The binder covered a mostly helical patch of 5-carboxymethyl-2-hydroxymuconate isomerase from Gammaproteobacteria: one face of a helix rich in charged side chains, the end of a second helix, and the adjoining loops.

Target sequence: MPHCIIEYSEGLEASTAPADLINAVFQGALSSGLFTEPDIKTRALCYKHYQTGSKQQEFVHVTLKILSGRTIEQRSDLSEAVLKGLQVIELSDVSLTVEVCNMEKYSYAKAVQ

Starting nanobody (VHH): QVQLVESGGGLVQAGGSLRLSCAASRSDVEFLRMGWYRQAPGKQRELVADIYYGGLTDYADSVKGRFTIARDNAKNTAYLQMNSLKPEDTAVYYCNARKLFRGRDELWGQGTQVTVSS

The two are predicted to dock like this:
Amino acid sequence: MPHCIIEYSEGLEASTAPADLINAVFQGALSSGLFTEPDIKTRALCYKHYQTGSKQQEFVHVTLKILSGRTIEQRSDLSEAVLKGLQVIELSDVSLTVEVCNMEKYSYAKAVQ
Amino acid sequence: QVQLVESGGGLVQAGGSLRLSCAASRSDVEFLRMGWYRQAPGKQRELVADIYYGGLTDYADSVKGRFTIARDNAKNTAYLQMNSLKPEDTAVYYCNARKLFRGRDELWGQGTQVTVSS
């Protein structure tokens, strides 16, 4: 069950709708070949206060929380596909980063009501 | 061993259409992404379009609105529909693919000539 968590700098809202970031990450995760469409949960959080080195570069950072058991190659395919999804938006002067984190399988609980 | 089998090139008049195909020689290999690069004489090879396993697509600015890439994962095949062809589209078109899950090996087709006459 991938939880796709987008953190982005507020300055991006001048040129990019947060919904476009959410869709890009969703399409990237879907395109990785690891997940079925209904399992992908994508959301975004805006940061008003940030510093990126000595300059104020805008950023998008995506954390992909997935159940443990995938290989390094599977996780690398996932991060590549999600980064590609963001790049299709053609954002300018922005730092784009994607990481994949394992969630412990036996402590994960889910219900659909 | 997996090979990419390309087809669909040829000679066409400006304004015409062609459809390129790229199929894997084996059905037991899947690809994270498939796509086309092209190389005109004296120029560097450039990306034309690519498509990821789940359908995410990207296009070079010079072909947006004229070319459409699609893939059939069951047939392990990608298609490039090229409409409104221009003489500037004349090039050798190379199918490219990267394997899903098993390393980052990239495969290249042998290339298909597309010639657009005015």

All structures and binding outcomes here were predicted by computer, not measured. Numbering runs sequentially along each chain rather than by an antibody scheme. Mutated residues belong to the binder and the residues they touch to the target. Each trial was compared with the parent, the best design up to that point.

The first trial was L56V in CDR2. Leu56 lay against the target's Lys84 and Gly85, with a backbone hydrogen bond to Ser31. Predicted binding placed the variant far below the parent, and it had no reliable pose. Valine, shorter and branched nearer the backbone, probably could not fit the helix surface as leucine did.

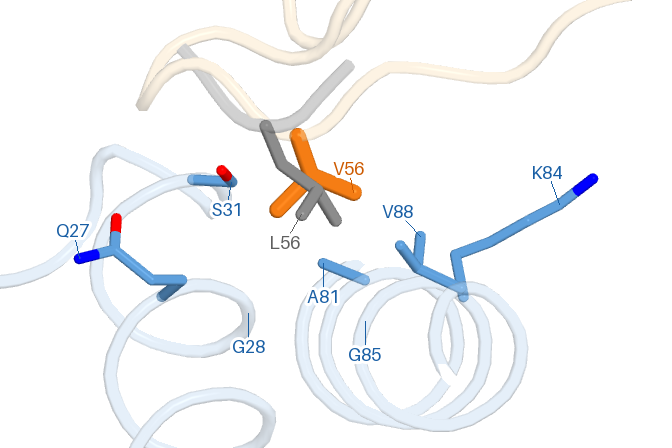
L56V near Ser31, Lys84 and Gly85, with the old side chain gray, the new one orange and target residues blue. Each close-up shows one of several predicted models, with close polar atoms joined by dashes; some don't hold up in repeat predictions, and the text doesn't count them.

D58R changed a CDR2 aspartate that touched Val88 and formed a salt bridge with Lys84. With this mutation, affinity was expected to drop sharply. No convincing complex emerged, plausibly because two positive charges now faced each other.

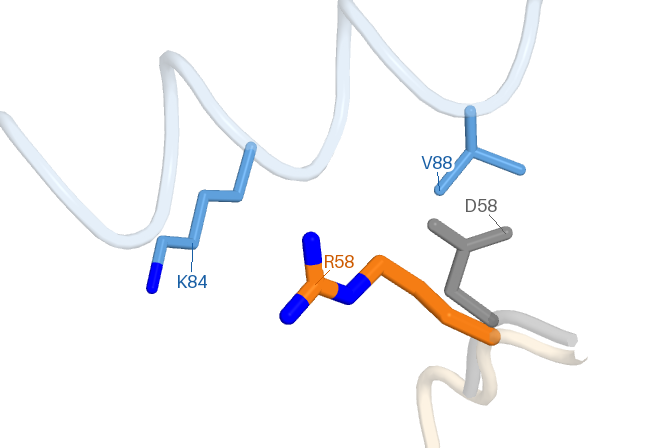
D58R beside the target's Lys84 and Val88.

R33F removed a CDR1 salt bridge to Glu80. The variant was predicted to bind much less strongly than the parent. Its placement was uncertain, suggesting that this parent depended on the charge pair.

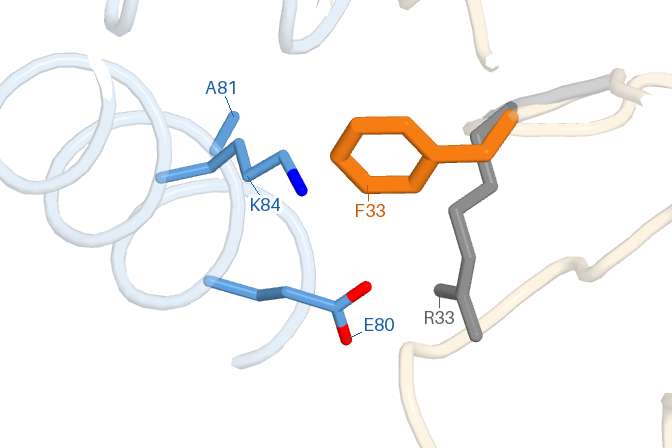
R33F on the parent's pose, near Glu80, Ala81 and Lys84.

The next trial combined Y52W, K99L and F101Y. Tyr52 contacted Ser31, Ala81 and Lys84 and hydrogen-bonded to Glu80, while Lys99 grazed Asp77. In CDR3, Phe101 rested on Leu34 and Gln74, with a backbone hydrogen bond to Asp77. This sequence bound more tightly in the model and became the parent.

Trp52 lay across Glu80, Ala81 and Lys84, and Leu99 remained peripheral. Tyr101 kept the old contacts, leaned on Asp77 and added hydrogen bonds to the backbone of the target's Ser32 and Gly33, although the binder's Leu32 lost touch with Ser32. The broader ring and the new hydroxyl could both have helped, but neither was tested alone.

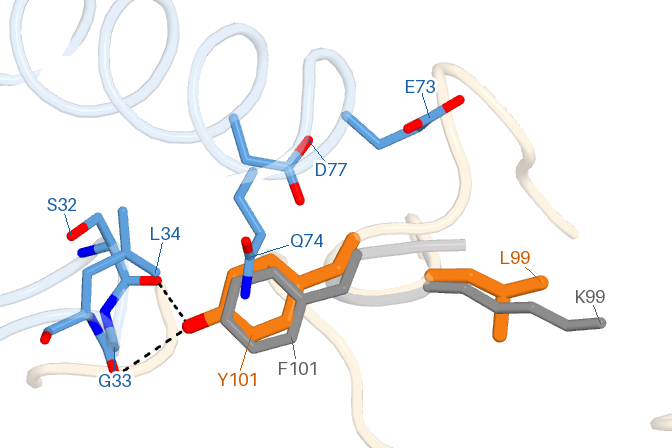
F101Y and K99L near Ser32, Gly33, Leu34, Gln74 and Asp77.

L56N, T57S and L99A came together. Leu56 now covered Lys84, Gly85 and Val88, whereas Thr57 only brushed Val88 and Leu99 Asp77. Following these mutations, the modelled complex was far less stable, with no dependable arrangement. A polar replacement for the well-seated leucine was the likeliest cause.

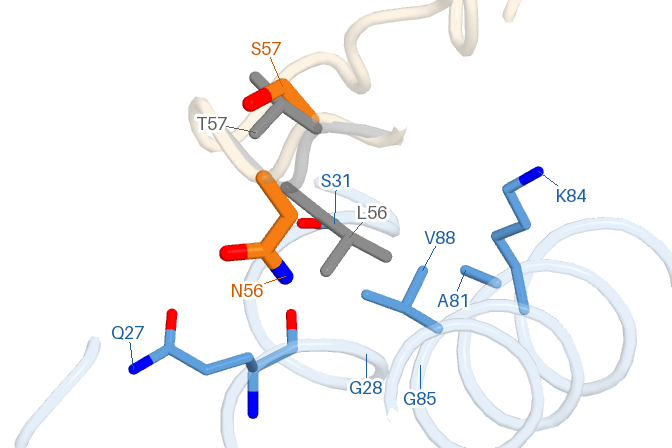
L56N and T57S on the parent's pose, near Ser31, Lys84, Gly85 and Val88.

D58V, L99F and R104Y altered the Lys84 salt bridge, the slight Asp77 contact, and an arginine that hydrogen-bonded to Ser76 and paired with Glu80. The variant was predicted to bind far worse. It found no clear pose, perhaps because two salt bridges went at once.

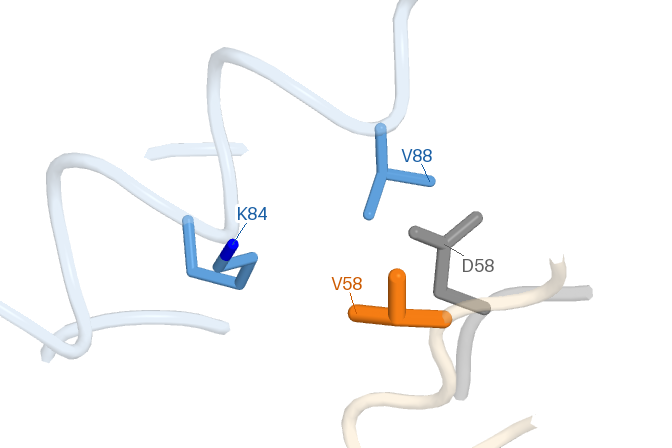
D58V beside Lys84 and Val88.

W52D, G54H and R104H replaced the tryptophan on the helix, a glycine just within reach of Leu30 and Ser31, and the arginine at Ser76 and Glu80. The prediction put this variant well below the parent and could not place it reliably. Aspartate would have given up the ring's surface and brought negative charge near Glu80, though the other mutations may have contributed.

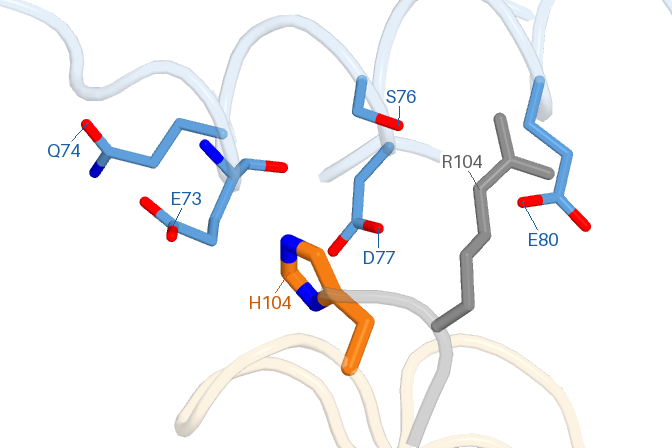
R104H on the parent's pose, near Ser76, Asp77 and Glu80.

G54L and D58S changed the same glycine and the aspartate paired with Lys84. Affinity was expected to fall steeply, and no trustworthy complex formed. As with arginine and valine, position 58 had lost its negative charge; leucine may also have crowded the CDR2 turn.

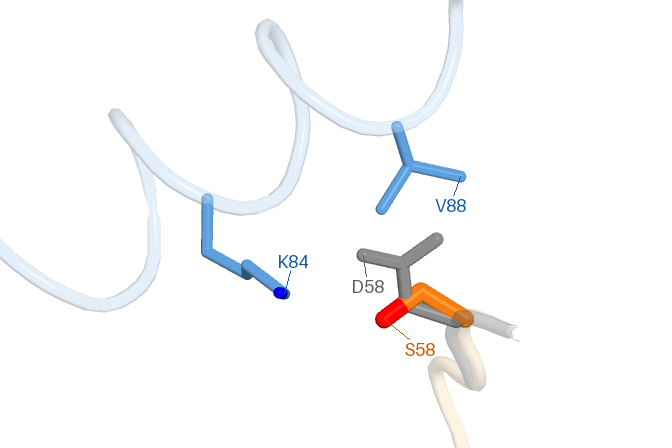
D58S on the parent's pose, beside Lys84 and Val88.

G103L and R104K involved a glycine skimming Glu73 and Asp77 and the arginine bonded to Ser76 and Glu80. The variant was predicted to bind about as strongly as the parent, which was retained. Leu103 settled against Glu73, while Lys104 only grazed Ser76. The Glu80 salt bridge from position 104 thus appeared dispensable.

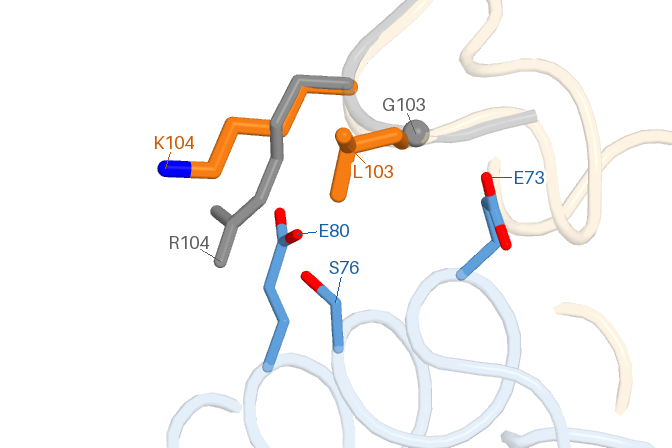
R104K and G103L near Glu73, Ser76 and Glu80.

W52H, G54V and R98H changed the ring over Glu80, Ala81 and Lys84, the glycine near Ser31, and a CDR3 arginine bridging Asp77 and Glu80. This sequence bound far more loosely in the model, without a settled pose. Histidine, smaller and mostly neutral, probably stood in poorly for both tryptophan and arginine.

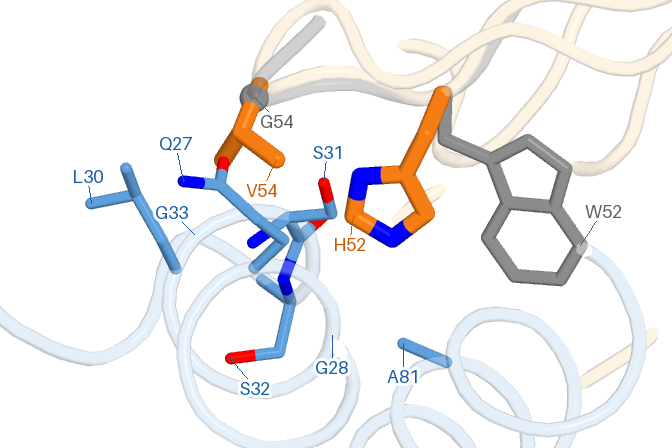
W52H and G54V on the parent's pose, near Leu30, Ser31 and Ala81.

R33F was then paired with T57I. In this parent Arg33 had no steady target contact, and Thr57 just reached Val88. Following the two mutations, the complex was predicted to be more stable, and it became the parent.

Phe33 made no steady contact either, Ile57 stayed marginal, and Arg98 lost its bridge to Asp77, so the contacts did not explain the gain. R33F was probably tolerated this time because it no longer cost a salt bridge.

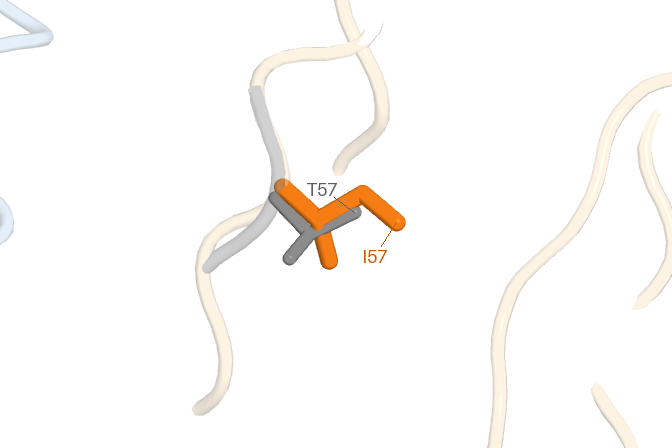
T57I, with no target residue close enough to draw.

R98Y, R102H and G103F replaced the arginine still paired with Glu80 and two residues at the fringe of Glu73. The variant's predicted binding was much worse, and its position unresolved. Removing two positive charges beside an acidic stretch was a plausible cause.

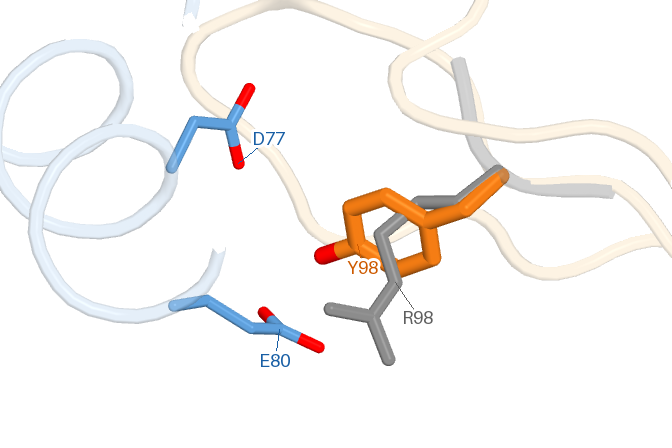
R98Y on the parent's pose, near Asp77 and Glu80.

I57T, L100R and Y101G came next. Ile57 brushed Val88, Leu100 brushed Ser32 and Asp77, and Tyr101 contacted the target's Ser32 to Leu34 stretch, Gln74 and Asp77. Computed binding came out roughly level with the parent, which stayed.

Thr57 still grazed Val88, and Gly101 kept only the backbone hydrogen bond to Asp77. Arg100 lay against Gly33 and hydrogen-bonded to its backbone, possibly making up for the missing tyrosine.

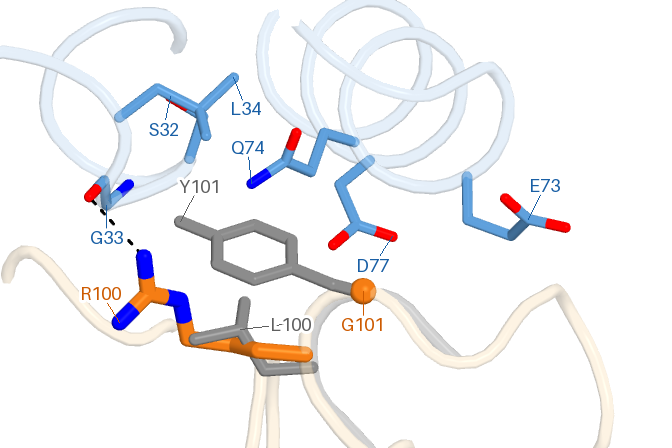
Y101G and L100R near Ser32, Gly33, Leu34 and Asp77.

G54S, L56P and R98K changed two residues whose backbones hydrogen-bonded to Ser31, including the leucine on Lys84 and Gly85, plus the arginine at Glu80. Affinity was expected to decrease greatly, and no credible pose remained. Proline lacks a backbone NH and may have distorted CDR2, so lysine at 98 could not be judged separately.

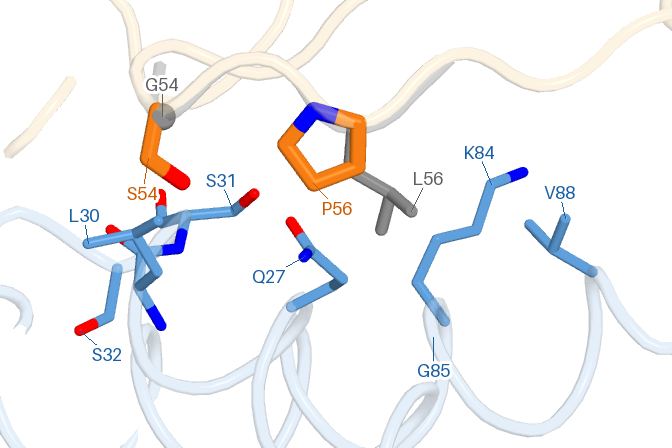
L56P and G54S on the parent's pose, near Ser31, Lys84 and Gly85.

L32N and L100R replaced a CDR1 leucine resting on Asp77 and the leucine skimming the target's Ser32 and Asp77. The variant was predicted to bind far less strongly and could not be positioned with confidence. Since Arg100 had been tolerated before, suspicion fell on losing Leu32, although Arg100 now also had tyrosine rather than glycine beside it.

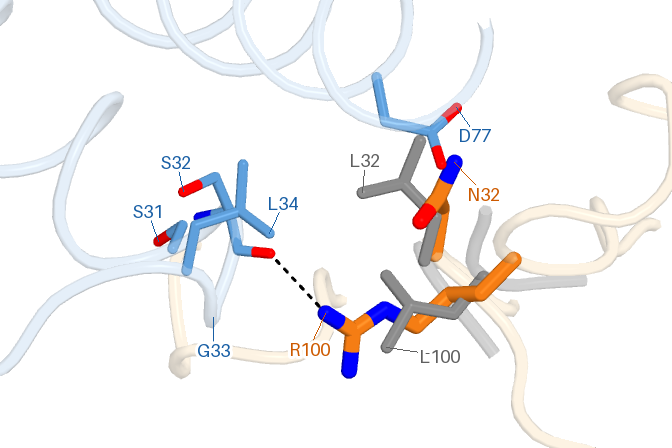
L100R and L32N near the target's Ser32, Gly33 and Asp77.

R104K was tried alone, changing the arginine bonded to Ser76 and Glu80. The sequence bound more tightly in the model and became the parent. Lys104 only brushed those two residues, so the gain was not evident from its contacts. Arg98 again bridged both Asp77 and Glu80 in this design, perhaps an indirect benefit.

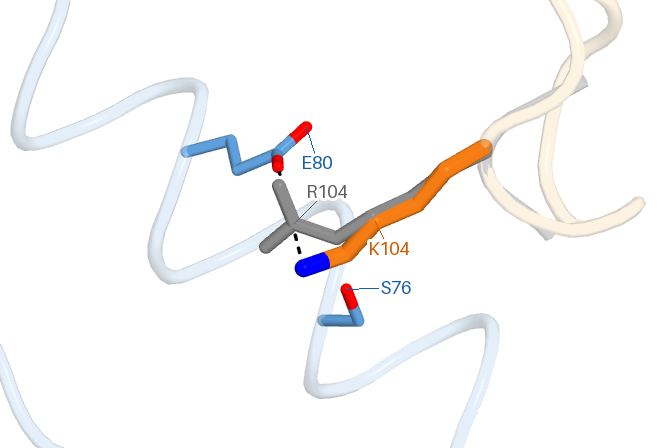
R104K beside Ser76 and Glu80.

G54D and L56I altered the glycine near Leu30 and Ser31 and the leucine spanning Lys84, Gly85 and Val88. Following them, the predicted complex was much less stable and poorly defined. Isoleucine branches near the backbone as valine does and may have fitted as badly, but the aspartate could equally have been responsible.

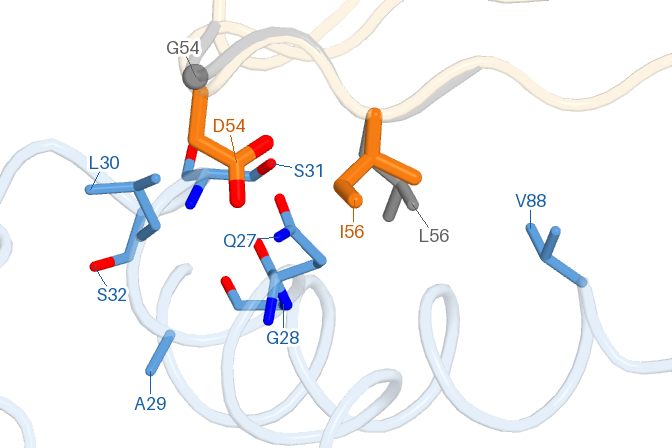
L56I and G54D on the parent's pose, near Leu30, Ser31 and Val88.

I57T, Y101G and K104G changed the light contact with Val88, the tyrosine between Leu34 and Gln74, and the lysine near Ser76 and Glu80. The variant was predicted to bind far worse, with no reliable placement. This time no Arg100 covered for the tyrosine, and a second new glycine may have loosened CDR3.

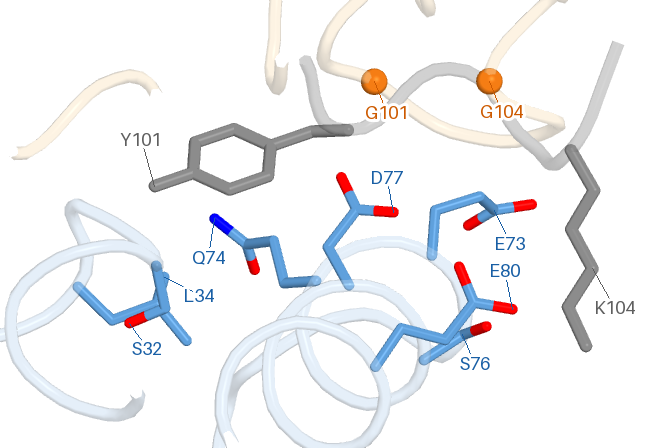
Y101G and K104G on the parent's pose, near Leu34, Gln74, Asp77 and Glu80.

The best design overall carried R33F, Y52W, T57I, K99L, F101Y and R104K. It was predicted to bind far better than the start, with moderate confidence in the interface.

Final nanobody: QVQLVESGGGLVQAGGSLRLSCAASRSDVEFLFMGWYRQAPGKQRELVADIWYGGLIDYADSVKGRFTIARDNAKNTAYLQMNSLKPEDTAVYYCNARLLYRGKDELWGQGTQVTVSS

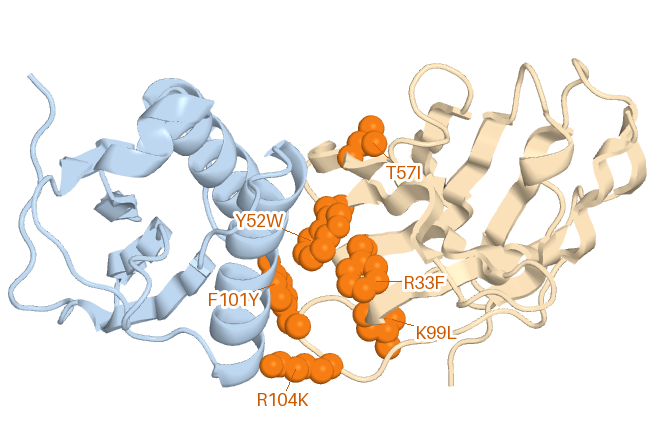
The final complex, with the target pale blue, the binder pale orange and the changed side chains as orange spheres.

The predictions favored matching the charges along the target's helix. Lys84 called for acidic partners, the binder's Asp58 and the untested Asp50, while Asp77 and Glu80 were served by Arg98. At the edge, framework Lys64 paired with the target's Glu90, though the binder's Asp61 sat unfavorably close to it.

They also favored close-fitting bulk: Trp52 over Ala81, Leu56 over Gly85 and Val88, Leu32 against Asp77, and Tyr53 on Gly33. Tyr101 suited the site between Leu34 and Gln74, where it could hydrogen-bond to the target's backbone. Lysine was preferred to arginine at 104.

The clearest things to avoid were replacing Leu56, even conservatively, and removing the charge at 58. Every variant that changed Gly54, Arg98 or Leu32, or shrank Trp52, also fared badly, though always alongside other mutations. As R33F showed, a mutation's predicted effect could depend on the parent it was made in.